# Antibody swaps against a phosphopantetheine-binding protein

The target is a phosphopantetheine-binding protein from Paenibacillus: MAVGVELEDLVQIVTSVLKTEEMPIDELHEDTDLRNYNLSSITAVELIVAVEERYDIIVPEDDLMIENVNTIHKLRQLISKYMTD

The starting antibody Fv, numbered sequentially along each chain, is: VH: EVQLVESGGGLVQPGGSLRLSCAASGFTFSDYRMHWVRQAPGKGLEWVASIFPGLGRTSYADSVKGRFTISADTSKNTAYLQMNSLRAEDTAVYYCARLRRQSGSYWGQGTLVTVSS VL: DIQMTQSPSSLSASVGDRVTITCRASQSIRFYLAWYQQKPGKAPKLLIYSASSLESGVPSRFSGSRSGTDFTLTISSLQPEDFATYYCQQLYSNSFTFGQGTKVEIK

Here is the predicted structure of the unmutated complex.
Amino acid sequence: MAVGVELEDLVQIVTSVLKTEEMPIDELHEDTDLRNYNLSSITAVELIVAVEERYDIIVPEDDLMIENVNTIHKLRQLISKYMTD
Amino acid sequence: EVQLVESGGGLVQPGGSLRLSCAASGFTFSDYRMHWVRQAPGKGLEWVASIFPGLGRTSYADSVKGRFTISADTSKNTAYLQMNSLRAEDTAVYYCARLRRQSGSYWGQGTLVTVSS
Amino acid sequence: DIQMTQSPSSLSASVGDRVTITCRASQSIRFYLAWYQQKPGKAPKLLIYSASSLESGVPSRFSGSRSGTDFTLTISSLQPEDFATYYCQQLYSNSFTFGQGTKVEIK
């Protein structure tokens, strides 16, 4: 069964990891730069690990970079790249 | 608070079957991988099987593949281990666990399975 | 499957000693390694997650480190309640294998 990667689910993960639950929902869309909302080198790794567990994937070490996850769009692309049905 | 409660252990003859249950509470059951881990008397921990209930993805140790089936009922927040064709070497305490790469791994207290004539 | 080779299988130590236990993975598991403590008749208890992060409520005398595929659990000053068996586990692959365990005994 294929599992969709919905914006709402990614927003939940991002706000939980970055501790930004009180952030206005219309500020978190596909192209929002997450570095403006507490994404750092440390929290980028935490975000990727959370995504790996939620979507049951393994992200290779070469892709464990803040540049690959600094928007929700990029995060979805990363998930889709390693998601196996 | 996270709680995991195993049940269904007991004495069974070689070749017999037994079903273990793990009732989970305190977390979103479908979002976390659940595990069965066993420990034979005086021995170390041996991973047996896992299931990711939200995706229905399972994996098994080679020692149990083809004989054991892990399953989950998300409406009851319960994982199961169906054990068939039991052997003496399956005698162990069976733990249910929610094991994570991050903080928050939890274990049940275990249920004893004895396979003996 | 990823093999986890844990050493030593047992050791004897005194209260106050520094204790070091090692675990080697047969391939890269990145930092996806956990350390557990188990006392007789009890379920295992998480000590260290992600190779080096201390679980809440675990005393700071416990620490973990990683060098490549070699992982170390250190107890800086052994206490009476630390006599137990310790296990590592990899959580990188879907085989989730444990090390063989290290029993820490009173000298």

All structures and effects on binding here are a model's predictions, plausible but unmeasured.

## VH R101F

What happens when phenylalanine replaces this CDR-H3 arginine?

Predicted binding is about the same, so the starting design remains the reference. VH R101 forms a salt bridge with target E52 and rests against E53. Phenylalanine loses the bridge but keeps a backbone hydrogen bond to E53 and covers target V49, E52, E53 and I58. Broader packing may offset the lost charge.

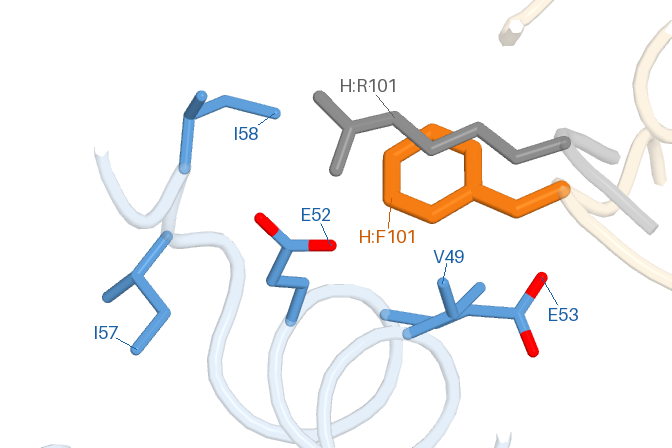
VH R101F near target V49, E52, E53 and I58, with the old side chain gray, the new one orange and the target blue. In every panel, a dashed line is a polar contact in that particular model; the description keeps to bonds found in a majority of the models.

## VL Y32R

How does arginine fare at this CDR-L1 position?

It brings a large predicted loss and is dropped. Tyrosine lies against target V49 and E52 and hydrogen-bonds to E52. With arginine, the model cannot place the complex reliably, which suggests that a complementary charge cannot replace the ring's fit.

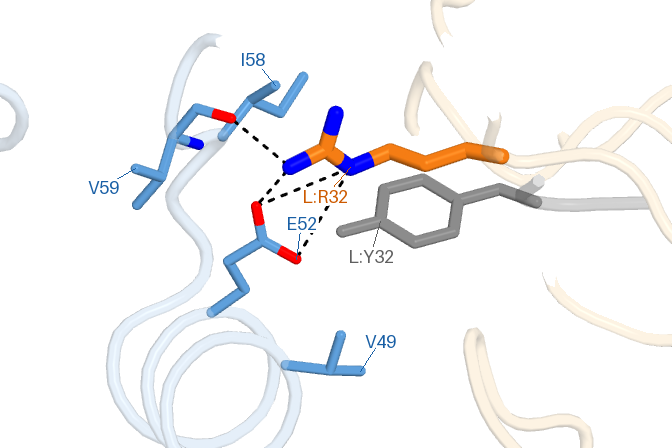
VL Y32R near target V49 and E52.

## VH R101P

What does proline do in CDR-H3?

The design is predicted to bind far more weakly, and the reference stands. No dependable arrangement emerges. Proline cannot reproduce arginine's reach to target E52, and its constrained backbone may disturb the hydrogen bond to E53.

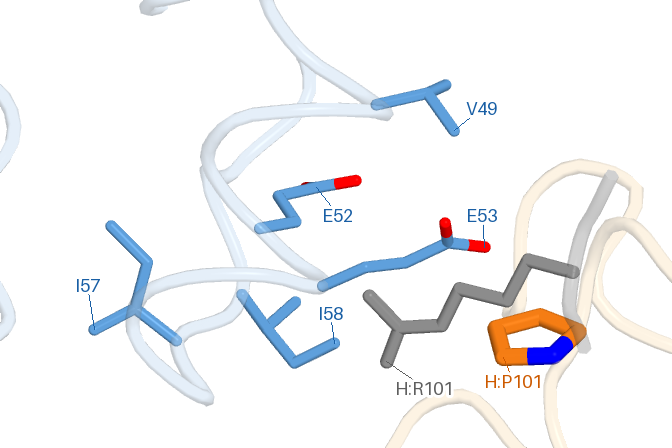
VH R101P near target E52 and E53.

## VH R57L

How does leucine compare with arginine in CDR-H2?

The swap gives a predicted loss and is set aside. Arginine makes a salt bridge with target D56 and hydrogen bonds to the backbones of D56 and T84. Leucine's side chain can do neither, a likely explanation, though its own placement is uncertain.

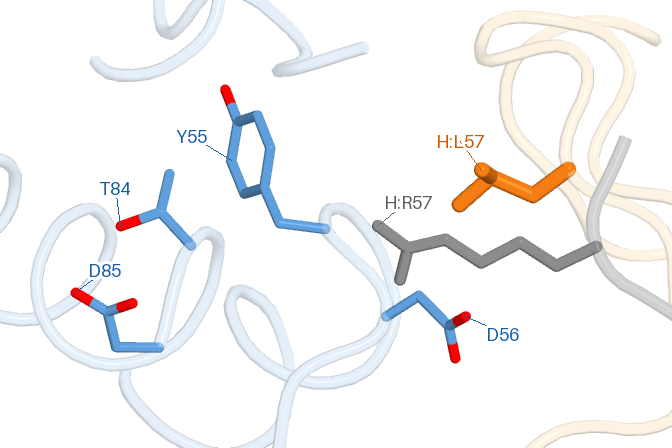
VH R57L near target D56 and T84.

## VL F31W

What follows from enlarging this CDR-L1 ring?

The design is predicted to bind more tightly and becomes the reference. Both rings sit against V45 and V49 on a target helix. The unchanged partners leave the gain unexplained, although tryptophan may cover these nonpolar side chains more fully.

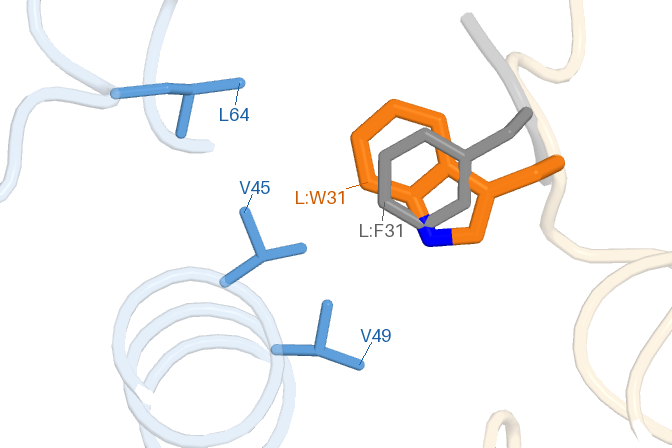
VL F31W near target V45 and V49.

## VH R101G

What if this CDR-H3 side chain is removed?

A large predicted loss rules the swap out, and the binding geometry becomes uncertain. Glycine offers nothing to replace arginine's contacts with target V49, E52 and E53, and it may loosen the loop. Together, the phenylalanine, proline and glycine results suggest that a large side chain matters more here than charge.

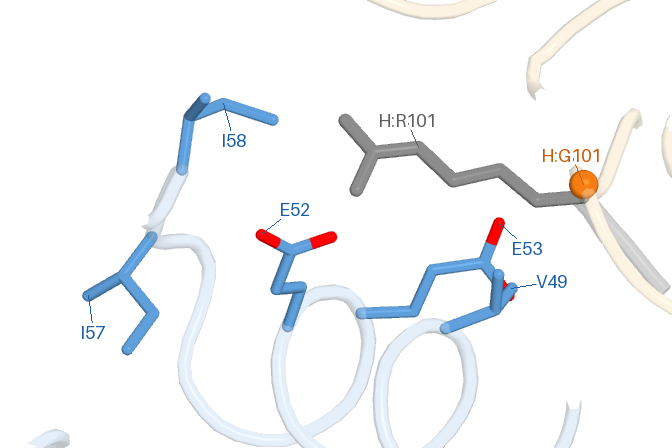
VH R101G near target V49, E52 and E53.

## VL R30M

What is the effect of methionine at this CDR-L1 site?

The variant is predicted to bind more weakly and is not kept. Arginine pairs with target E52 and hydrogen-bonds to the backbone of V59, whereas methionine only leans on E61. A long, uncharged side chain seems a poor substitute for those polar links.

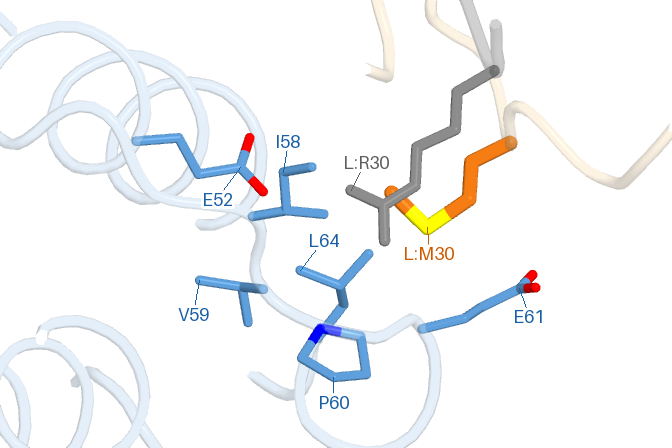
VL R30M near target E52, V59 and E61.

## VH D31W

How does tryptophan perform in place of this CDR-H1 aspartate?

This step yields a predicted gain and a new reference. Aspartate's salt bridge with target R54 disappears, but tryptophan still touches R54 and extends to target D9, Q12 and I13. The added helical surface apparently outweighs both the bridge and the packing lost between VH L55 and target Y55 and between VH R57 and target D56.

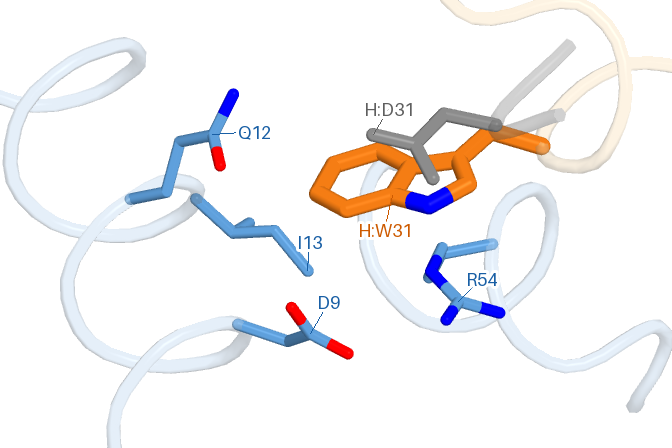
VH D31W near target D9, Q12, I13 and R54.

## VH R100S and VL Y92S

What comes of placing serine in both CDR-H3 and CDR-L3?

The pair is predicted to bind far more weakly, and neither swap is retained. VH S100 trades packing and a salt bridge with target E53 for a hydrogen bond. VL S92 no longer reaches target I58, and VH W31 loses target I13. Reduced coverage is a plausible cause, but the two swaps cannot be judged separately.

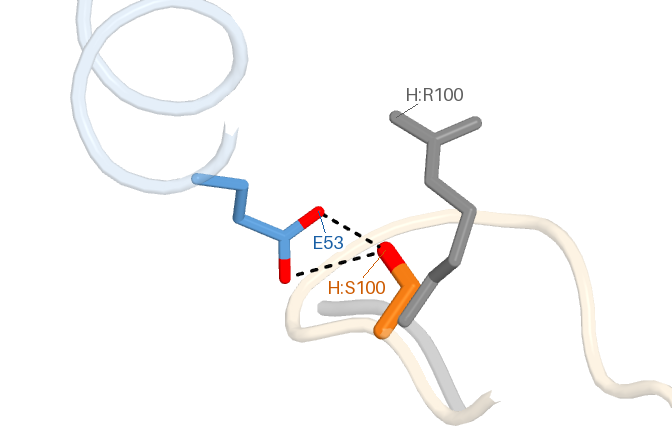
VH R100S near target E53.

## VH Q102R

How does another arginine in CDR-H3 affect the design?

The result is a predicted loss, so glutamine stays. It touches target V49 and hydrogen-bonds to the backbone of E46. Arginine contacts target V49 and A50 but loses that bond and gains no salt bridge, perhaps leaving its charge poorly satisfied.

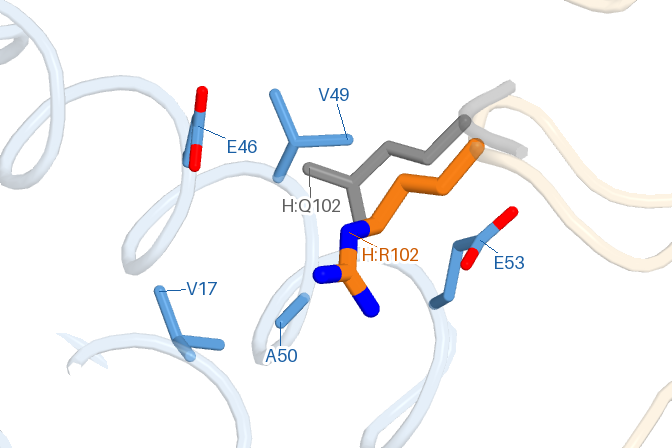
VH Q102R near target E46, V49 and A50.

## VL Y32W

What happens when this CDR-L1 tyrosine becomes tryptophan?

The variant is predicted to bind much more weakly and is discarded, with no trustworthy placement on the target. Tryptophan is bulkier beside target V49 and lacks the hydroxyl that bonds to E52. Alongside the arginine result, this suggests a need for tyrosine's particular shape and bonding geometry.

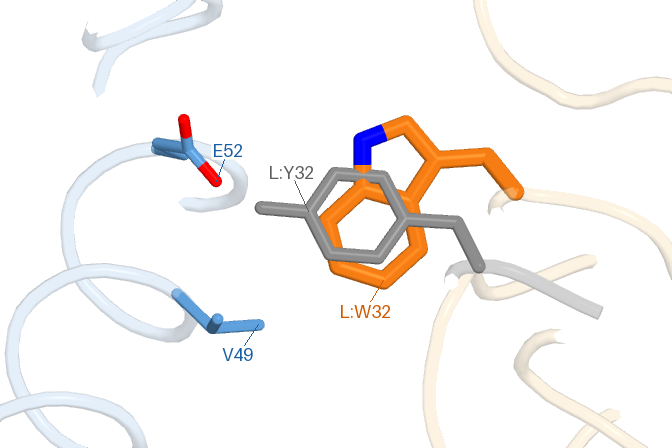
VL Y32W near target V49 and E52.

## VH R33H

What does histidine do at this CDR-H1 position?

There is no clear predicted change, and the reference keeps arginine. The salt bridge with target D56 gives way to a glancing contact. VH R57 regains its packing against D56, which may compensate.

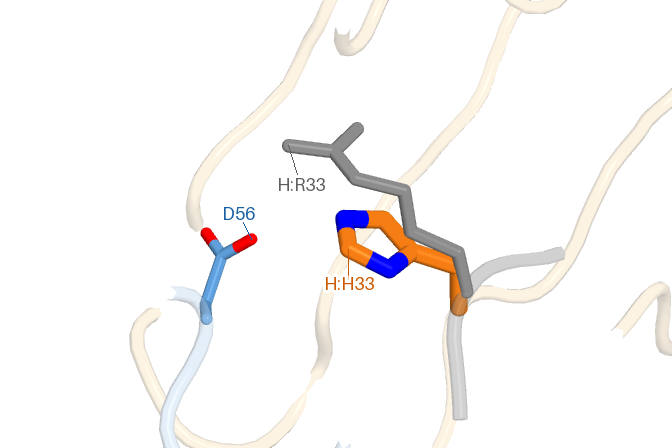
VH R33H near target D56.

## VH F52Y and VH R100K

How do these CDR-H2 and CDR-H3 swaps fare together?

They give a predicted gain, and both enter the reference. Tyrosine keeps phenylalanine's contacts with target R54 and D56, adds Y55, and hydrogen-bonds to R54's side chain and backbone. Lysine stays against target E53 without arginine's salt bridge. New contacts also join VH Y32 to target E53, VH L55 to target A2, and VL R30 to target E61. Neither swap can be credited alone.

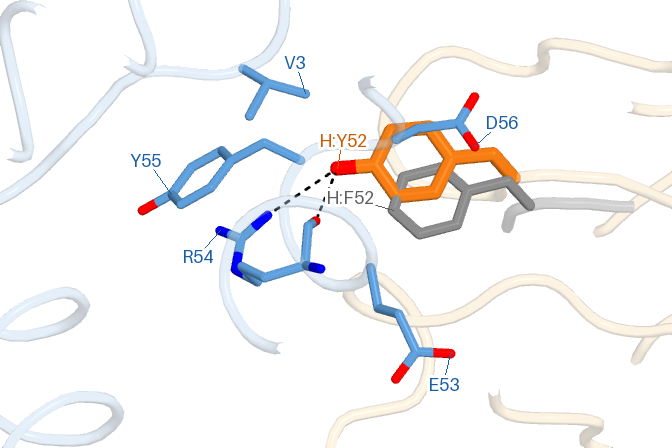
VH F52Y near target R54, Y55 and D56.

## VL Y92F

What follows from removing this CDR-L3 hydroxyl?

Predicted binding holds roughly level, and tyrosine is kept. Phenylalanine only grazes target I58, where tyrosine rests against it, so neither the hydroxyl nor close packing appears essential.

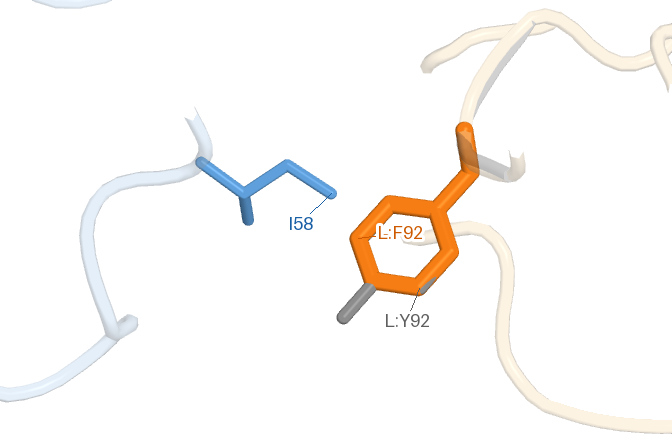
VL Y92F near target I58.

## VH Y52V

How does valine compare with tyrosine in CDR-H2?

The two are predicted to bind about equally, leaving the reference unchanged. Valine makes no lasting contact, giving up target R54, Y55 and D56. VH Y32 and VH K100 also lose target E53, while VH L55 shifts from target A2 to Y55. Tyrosine's hydrogen bonds therefore seem dispensable.

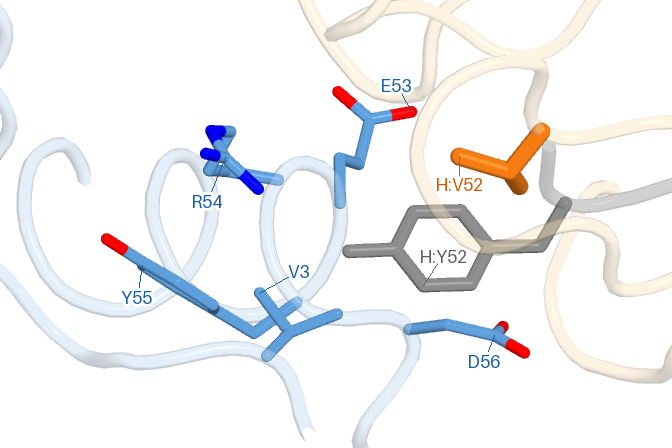
VH Y52V near target R54, Y55 and D56.

## VH Y52L

What about leucine at the same position?

This design is predicted to bind more tightly and becomes the reference. Leucine only brushes target E53, R54 and D56, and the neighboring contacts shift as they do with valine. One difference is a new hydrogen bond from VL N94 to target D56. That may help, but the contacts do not fully explain the gain.

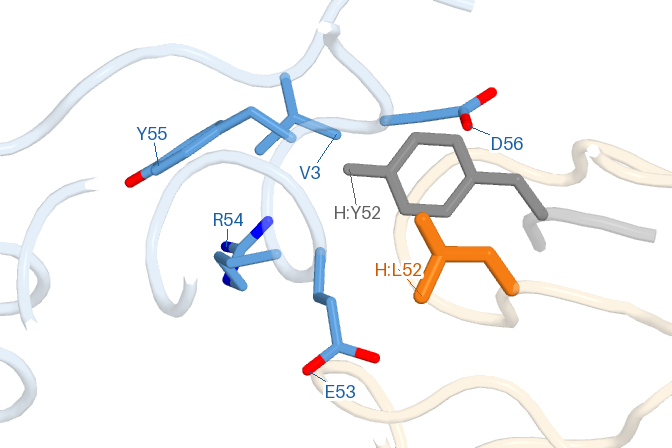
VH Y52L near target E53, R54 and D56.

## The resulting design

The best design carries VH D31W, VH F52L, VH R100K and VL F31W: VH: EVQLVESGGGLVQPGGSLRLSCAASGFTFSWYRMHWVRQAPGKGLEWVASILPGLGRTSYADSVKGRFTISADTSKNTAYLQMNSLRAEDTAVYYCARLKRQSGSYWGQGTLVTVSS VL: DIQMTQSPSSLSASVGDRVTITCRASQSIRWYLAWYQQKPGKAPKLLIYSASSLESGVPSRFSGSRSGTDFTLTISSLQPEDFATYYCQQLYSNSFTFGQGTKVEIK

It is predicted to bind far more tightly than the starting antibody, with a confidently modelled interface.

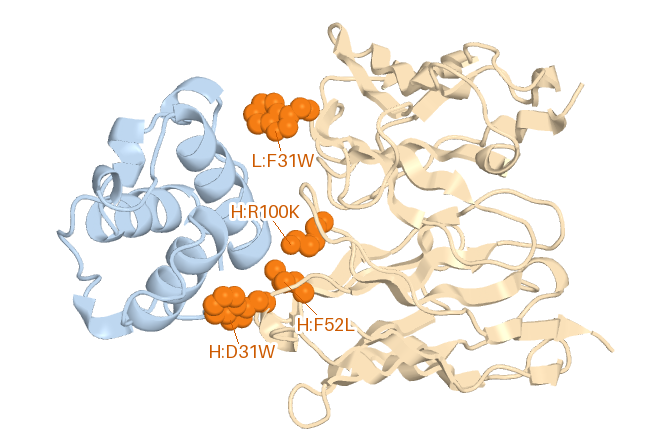
The final complex, with the target pale blue, the binder pale orange and side chains that differ from the start as orange spheres.

## What this target wants

The predictions favor broad side chains on the target's helices, combined with well-placed polar bonds. Tryptophan suits VH 31, over target D9, Q12, I13 and R54, and VL 31, beside target V45.

Around target V49, E52 and E53, they favor tyrosine at VL 32, arginine at VL 30, glutamine at VH 102, and a large residue, arginine or phenylalanine, at VH 101. At target D56, arginine is preferred at VH 57, while VH 33 tolerates histidine. Leucine does best at VH 52 despite little direct contact, and either tyrosine or phenylalanine serves at VL 92.

The predictions argue against glycine or proline at VH 101, arginine or tryptophan at VL 32, nonpolar replacements at VH 57 and VL 30, and serine at both VH 100 and VL 92. Although the target is acidic, extra positive charge is no shortcut, as VL Y32R and VH Q102R both bring predicted losses.